Side-chain substitutions in a minibinder against an NTF2 fold immunity protein

The target is an NTF2 fold immunity protein from Chromobacterium: MTPQETIGQYLKEMLDWEINFYKEQKGEAYKTDPAEREKSKKIARERLRIIFEKYVKDSEQNEIADAALTTMVVDRPPAYEQTIIEEISSTHNYVITKQNSGFENFFRYTLQENGSKWLIEKLHFSADGKKWKLAESL

The starting design is a 79-residue minibinder: GIDYAEVAKQLLEEGATIEEAKNIVDIIKELVQLIELLKTAPKGLREHLKQMIELLIAKIKIKIEKIRSDPERRKYLNN

Structure prediction before any mutation:
């Protein structure tokens, strides 16, 4: 798989995760039962860890991302609905994307080759696609 | 807190489309939520939340500047 194909699959799995968790957050059990809410967060966090193990280098170090994502109660545009901007990705071991909706932030994934696979090592973000800052976590 | 209807009204008066005004209001709503989370966030989450807040502030500034600097809108606003 290429870096671009790897990021495409990662974003698809993250988006599926995000949509499912947002649907649970809108459900009656989540809203009214603290025990069901904590159970749902725990399952969502475990599903994130499985995705991170598959795509992210040193995935155990991204516990902050899964905790942050599972503690947020938001009615907002999907974060992981992103389009790959192909013109600059193929030769530099990184992939640049743009959010399709709402906030339209830009992301730059740096990948490291590990055998026959590519693993996400770093994320940078940008509001304008020109000035990049290293993200604290994925 | 924030009167989002008044924010949208001011953006429309400055020449924003309805879609642009809604988009900026949605970003501001997310900012308020992140700031509220930061008040009680565990130590390990605080820097992540600060980065997200900074990103959204930068995005708002870019979107507002685009509205204010659009020459086509300027001719209707200035008479």

The site on the target combines a helical stretch around Ala67 and Thr71, strand residues Phe125 and Ser126, and loops at Val74 to Arg76, Gly102 to Asn105, Ala127 to Asp128 and Leu134 to Ser137. The binder meets it with helices 2 and 3. Below, target residues are always marked as such, and all others belong to the binder.

All structures and outcomes are computed, so statements about binding describe predicted interface quality, untested by experiment. Each mutant is made from and compared with the current lead, initially the starting design.

1. Ile62Trp/Lys63Met is expected to hurt. In the current lead, Ile62 rests against target Ala127 and Asp128, and Lys63 forms a salt bridge with target Glu104. Methionine cannot keep that charge pair, and tryptophan needs much more room. Either could matter, but the mutant cannot be placed reliably on the target.

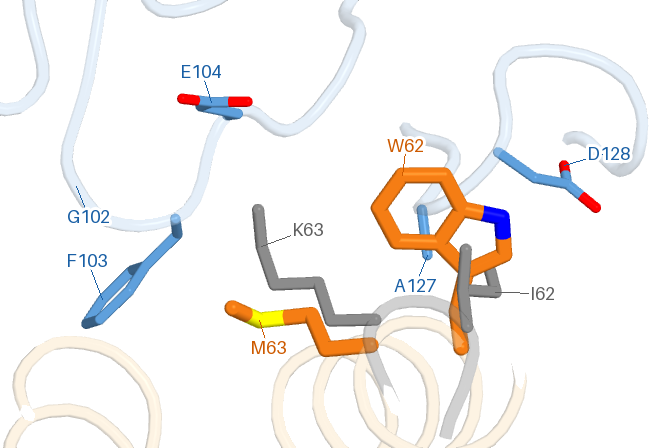
Ile62Trp/Lys63Met near target Glu104, Ala127 and Asp128, with old side chains gray, new ones orange and target residues blue. Here and below, any dashes link polar atoms that lie close in one sampled model; the text counts only contacts that most of the models share.

2. His48Phe/Leu55Arg/Lys59Tyr is also expected to hurt, and its binding mode is uncertain. His48 makes little contact, but Leu55 nestles among target Asn105, Phe125, Ser126 and Ala127, while Lys59 hydrogen-bonds to the backbone of target Glu104 and Ala127. A charge in place of the leucine, or a rigid ring in place of the lysine, plausibly disrupts this fit.

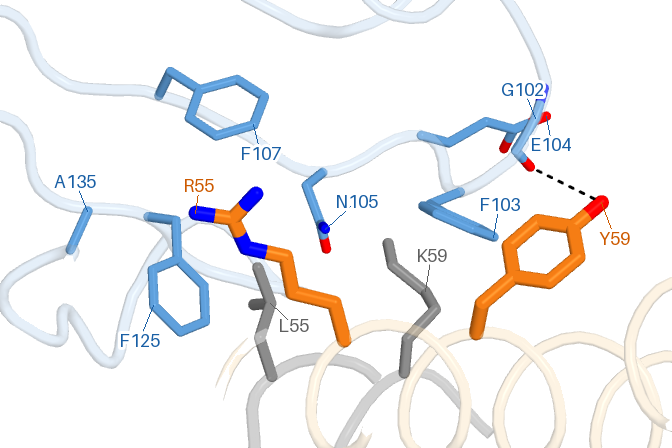
Lys59Tyr and Leu55Arg beside target Glu104, Asn105 and Phe125.

3. The pair Lys59Met/Ile62His is expected to hurt. Methionine retains much of lysine's reach but lacks the amino group that bonds to the target backbone. Histidine puts a polar ring where isoleucine meets target Ala127 and Asp128. No dependable complex emerges, and the two effects cannot be separated.

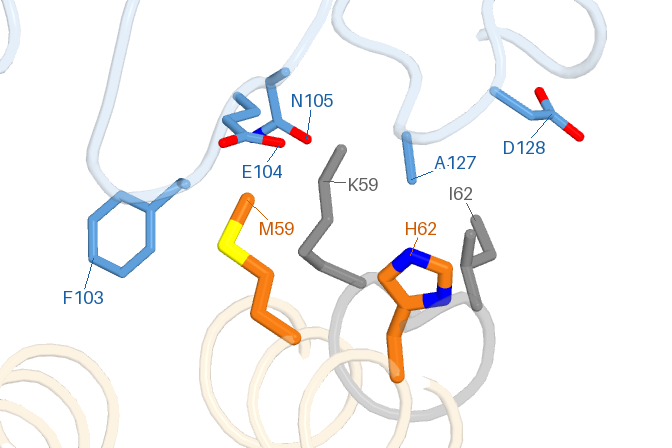
Lys59Met/Ile62His with target Glu104, Ala127 and Asp128.

4. Leu56Tyr/Ala58Glu is expected to hurt binding. Leu56 lies against target Phe103, whereas Ala58 only grazes target Ala127. Both replacements are larger and one adds a charge, so crowding is possible, although the model is too uncertain to show it.

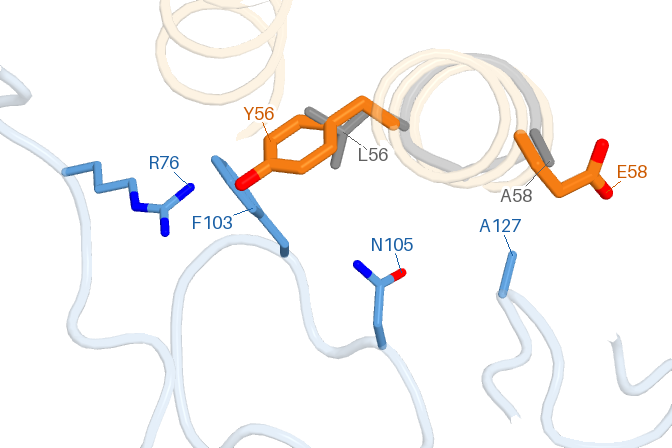
Leu56Tyr/Ala58Glu overlaid on the current lead's pose, near target Phe103 and Ala127.

5. Combining Glu30Lys/Leu55Gly/Lys59Arg is expected to hurt. Glu30 pairs with target Arg76, which lysine could repel. Glycine removes the side-chain packing of Leu55 and tends to destabilize helices, while arginine changes the hydrogen-bonding geometry at position 59. Without a trustworthy pose, each remains only a candidate cause.

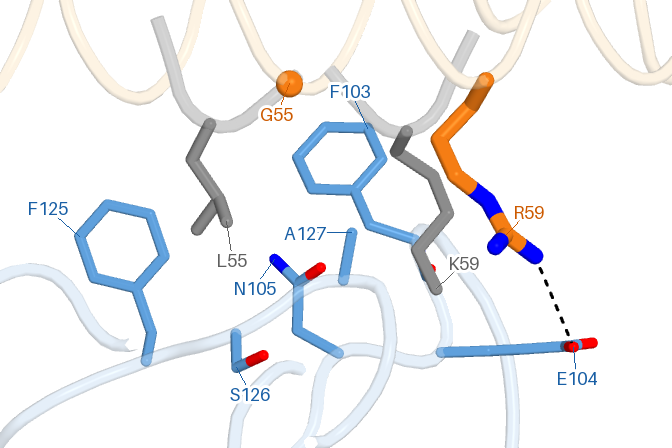
Lys59Arg and Leu55Gly facing target Glu104, Asn105, Phe125 and Ala127.

6. Glu47Leu/Leu55Ala is expected to hurt, leaving the binder without a well-defined placement. Glu47 touches target Glu136 in the current lead. Alanine suits a helix but probably cannot fill the space that Leu55 occupies beside target Phe125, though the substitution at position 47 may contribute too.

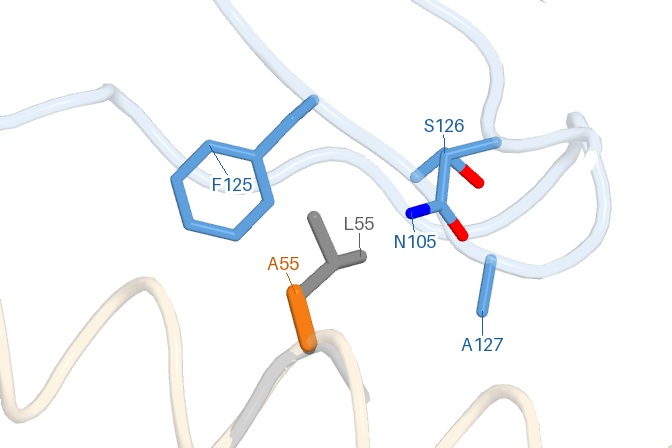
Leu55Ala superimposed on the current lead's pose, with target Asn105, Phe125, Ser126 and Ala127.

7. Gln33Asn/His48Met is expected to make little difference. The shorter Asn33 gives up packing against target Val74, while Met48 reaches target Ala67. Elsewhere, Leu37 gains contact with target Thr70, and Met52 with target Thr71. The gains and the loss may cancel, and neither substitution is carried forward.

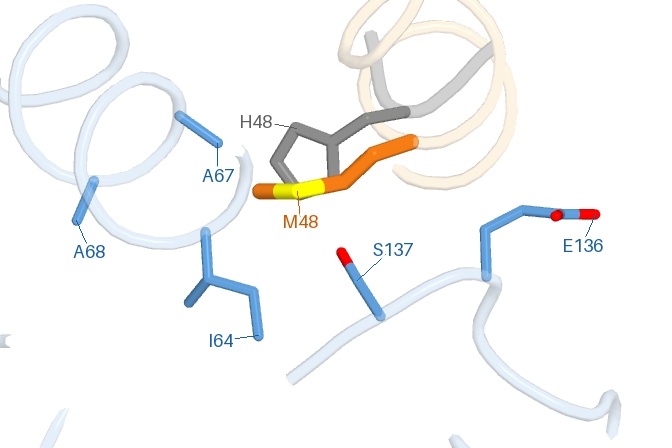
His48Met among target Ala67, Ala68, Glu136 and Ser137.

8. Together, Gln33Met/Leu55Tyr/Leu56Val are expected to hurt. The original side chains contact target Val74, the patch around target Phe125, and target Phe103, respectively. Tyrosine may be too bulky for position 55, and valine favors a helix less than leucine does. The new contacts cannot be assigned reliably.

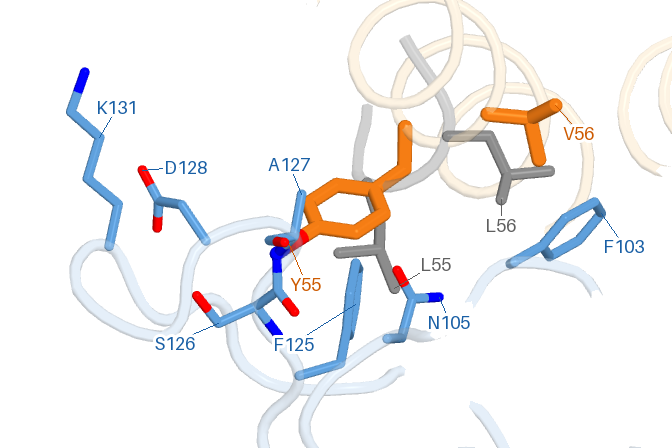
Leu55Tyr and Leu56Val near target Phe103, Phe125 and Ala127.

9. Glu30Ile/Gln51Tyr is expected to hurt. Besides removing the salt bridge to target Arg76, it replaces a glutamine that lies against target Phe125 and Ala135 and hydrogen-bonds to the backbone of target Leu134 and Glu136. Tyrosine is unlikely to reproduce the amide's bonding geometry, which may explain why no convincing complex is predicted.

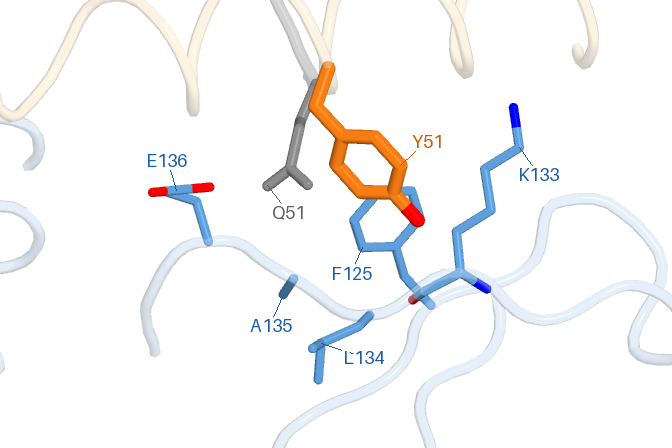
Gln51Tyr laid over the current lead's pose, beside target Phe125, Leu134 and Glu136.

10. The substitutions Ile27Ala/His48Arg/Lys59Glu are expected to hurt. Alanine shortens a side chain that touches target Phe103, and arginine adds charge at a marginal contact. Glutamate cannot donate lysine's hydrogen bonds and might be repelled by target Glu104. These are chemical inferences, since the mutant's position is unresolved.

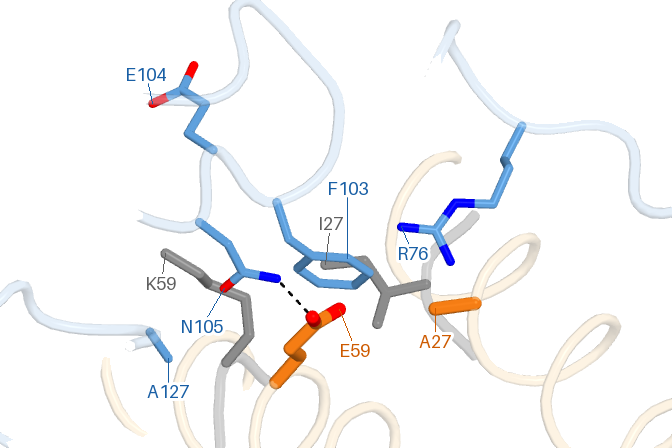
Lys59Glu and Ile27Ala with target Phe103, Glu104 and Ala127.

11. Glu47Arg/Glu54Trp is expected to leave binding about the same. Arg47 adds a salt bridge to target Glu136, and Trp54 lies against target Phe125 and Lys133, where glutamate made scant contact. The contacts do not explain the lack of benefit. The starting design remains the current lead.

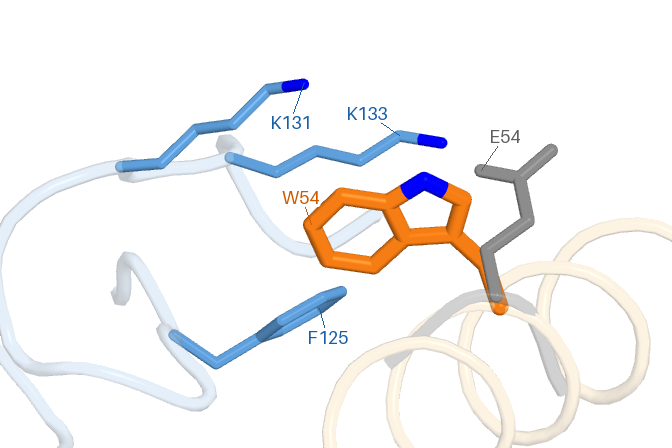
Glu54Trp alongside target Phe125, Lys131 and Lys133.

12. Leu45Arg/Ile62Leu is expected to hurt, and yields no reliable arrangement of the two proteins. Leu45 contacts target Ala68, a small nonpolar partner that probably suits arginine poorly. Ile62Leu is conservative, but it alters the branching beside target Ala127 and cannot be assumed harmless.

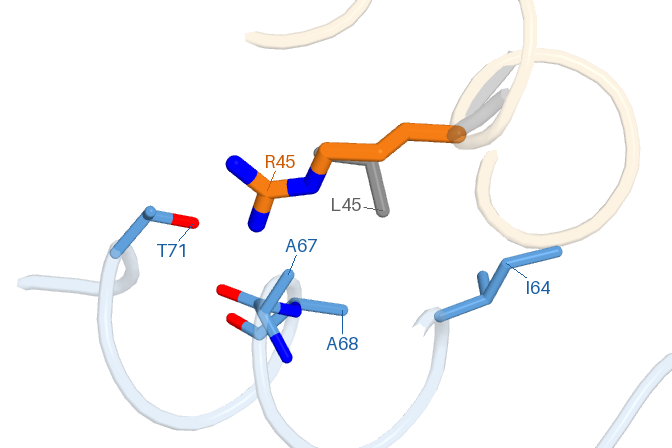
Leu45Arg placed on the current lead's pose, near target Ala67, Ala68 and Thr71.

13. Introducing Leu37Lys/Gln51Met is expected to hurt. Leu37 only brushes target Met72. Methionine resembles glutamine in size but cannot replace its hydrogen bonds to the target backbone, suggesting that position 51 needs more than bulk. The pose is uncertain, however, and the new charge at position 37 could also be responsible.

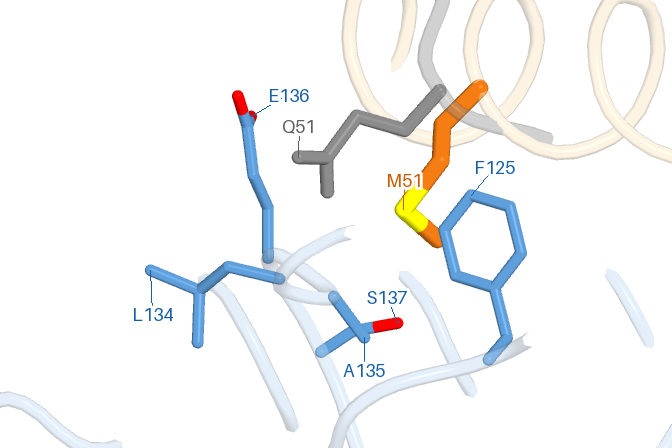
Gln51Met next to target Phe125, Leu134, Ala135 and Glu136.

14. Asp26Leu/Leu55Ile is expected to hurt. Asp26 hardly reaches target Phe103, whereas Leu55 is well surrounded. Isoleucine has leucine's volume but branches nearer the backbone, so shape may matter at position 55. The accompanying substitution and the lack of a credible complex keep that reading tentative.

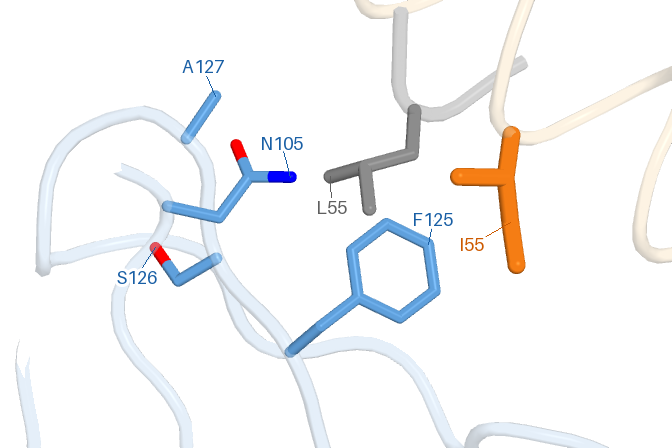
Leu55Ile amid target Asn105, Phe125, Ser126 and Ala127.

15. Leu34Phe/Glu47Ile/Glu54Gly is expected to hurt, with no settled binding mode. The old contacts explain little: Glu47 touches target Glu136, and the other two residues are peripheral. Glycine may weaken helix 3, or phenylalanine may disturb the binder's own packing.

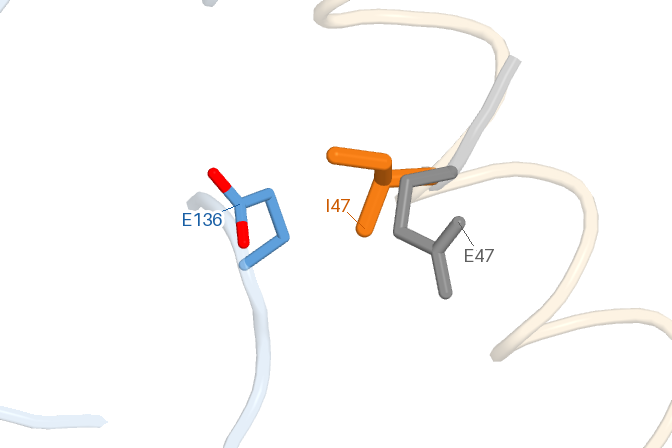
Glu47Ile opposite target Glu136.

16. Glu30Thr/Leu56Ala is expected to help. Both smaller side chains still contact target Phe103, although the salt bridge to target Arg76 disappears and Leu55 loses its contact with target Ser126. That salt bridge thus appears dispensable, and less bulk may let the aromatic ring settle better between the helices. Neither substitution is tested alone, and both pass into the current lead.

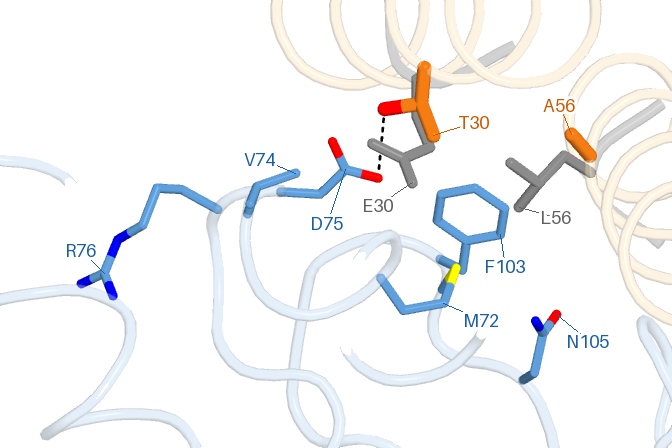
Glu30Thr/Leu56Ala around target Arg76 and Phe103.

17. On this background, Ile27Asn/Met52Lys/Lys59Gln is expected to help. Asn27 keeps contact with target Phe103 and adds a hydrogen bond to the backbone of target Gly102. Lys52 rests on target Thr71, which methionine scarcely reached. Gln59 retains backbone bonds to target Phe103 and Ala127, exchanging the one to target Glu104 for a bond to target Asn105. Leu55 regains target Ser126, and Ile60 meets target Phe103. Better polar pairing and packing may share the credit, and all three substitutions are kept.

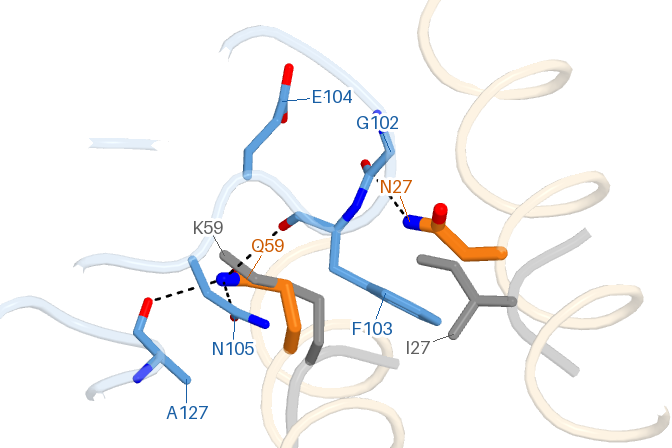
Lys59Gln and Ile27Asn with target Gly102, Phe103, Asn105 and Ala127.

18. Glu47Ile/Glu54Met/Gln59Glu is expected to hurt severely. Ile47 removes a like-charge encounter with target Glu136, but Met54 forfeits the salt bridge that Glu54 makes to target Lys133 in the current lead. Glu59 still touches target Phe103 and Ala127 yet loses its hydrogen bonds, presumably because a carboxylate cannot donate them. His48 also loses a bond to target Ser137, and Leu55 its contact with target Ser126. These losses probably outweigh the relief, and the mutant is set aside.

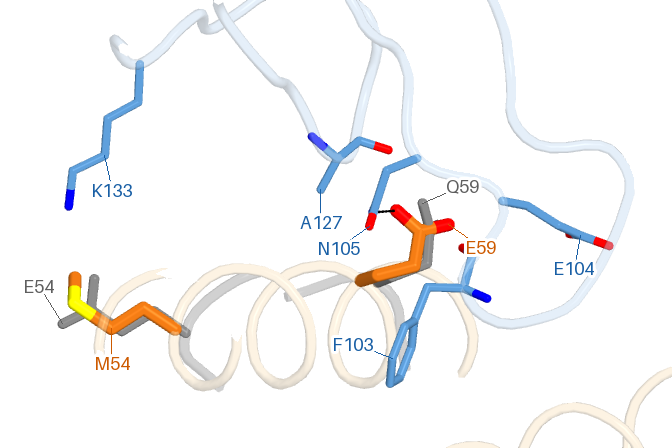
Gln59Glu and Glu54Met near target Phe103, Asn105, Ala127 and Lys133.

19. The pair Glu47Lys/Gln59Lys is expected to help. Lys47 turns the like-charge encounter with target Glu136 into a salt bridge. Lys59, the starting residue, extends along target Phe103, Glu104, Asn105 and Ala127 and bonds to the backbone of target Glu104 and Ala127. Positive charge plausibly suits both acidic neighborhoods, though the separate contributions are unknown. Both substitutions join the current lead.

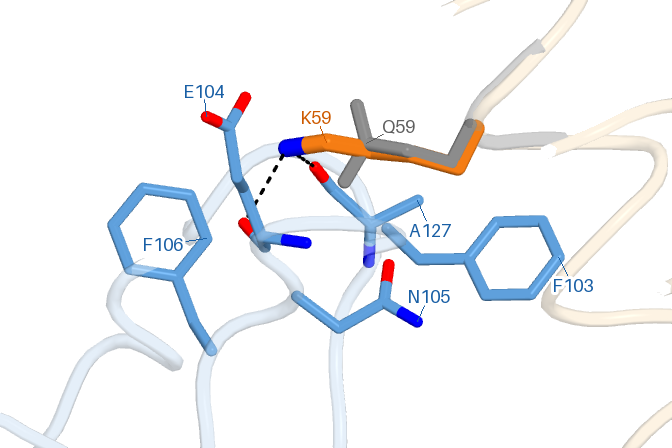
Gln59Lys beside target Phe103, Glu104, Asn105 and Ala127.

The best design overall is mutant 19: GIDYAEVAKQLLEEGATIEEAKNIVDNIKTLVQLIELLKTAPKGLRKHLKQKIELAIAKIKIKIEKIRSDPERRKYLNN

It differs from the start by Ile27Asn/Glu30Thr/Glu47Lys/Met52Lys/Leu56Ala. Its interface is modelled with confidence and predicted to be far better than the starting one.

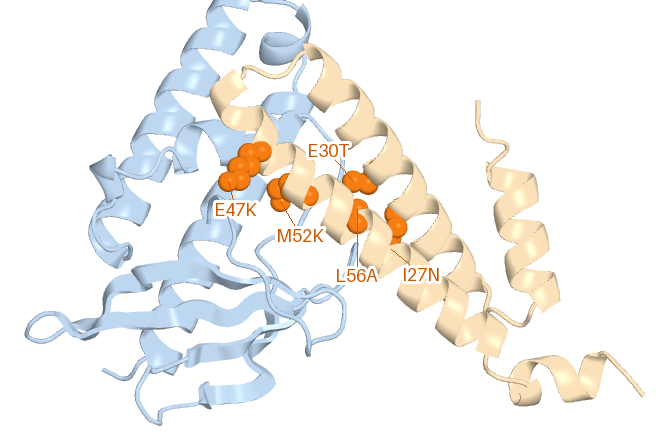
The final complex, with the target pale blue, the binder pale orange and side chains that differ from the start as orange spheres.

Against this target, the predictions favor a helix 3 that combines close packing with hydrogen bonds to loop backbone. Gln51 offers an amide to target Leu134 and Glu136, Leu55 fits beside target Phe125, and position 59 supplies a flexible donor, lysine or glutamine. Leu45 and Ile62 add nonpolar contacts at either end, and Lys63 pairs with target Glu104. Every mutant that replaces Gln51 or Leu55 fares worse, though always with other substitutions present.

Around target Phe103, the favored combination is a compact Thr30 and Ala56, with Asn27 bonding to the neighboring backbone. Lys52 reaches target Thr71, and Lys47 complements target Glu136, although the mutant containing Arg47 shows that this charge pair does not guarantee a predicted gain. The predictions argue against changing the size or shape of Leu55, removing the amide at position 51, adding bulk at position 56, or placing an acidic or nonpolar side chain at position 59.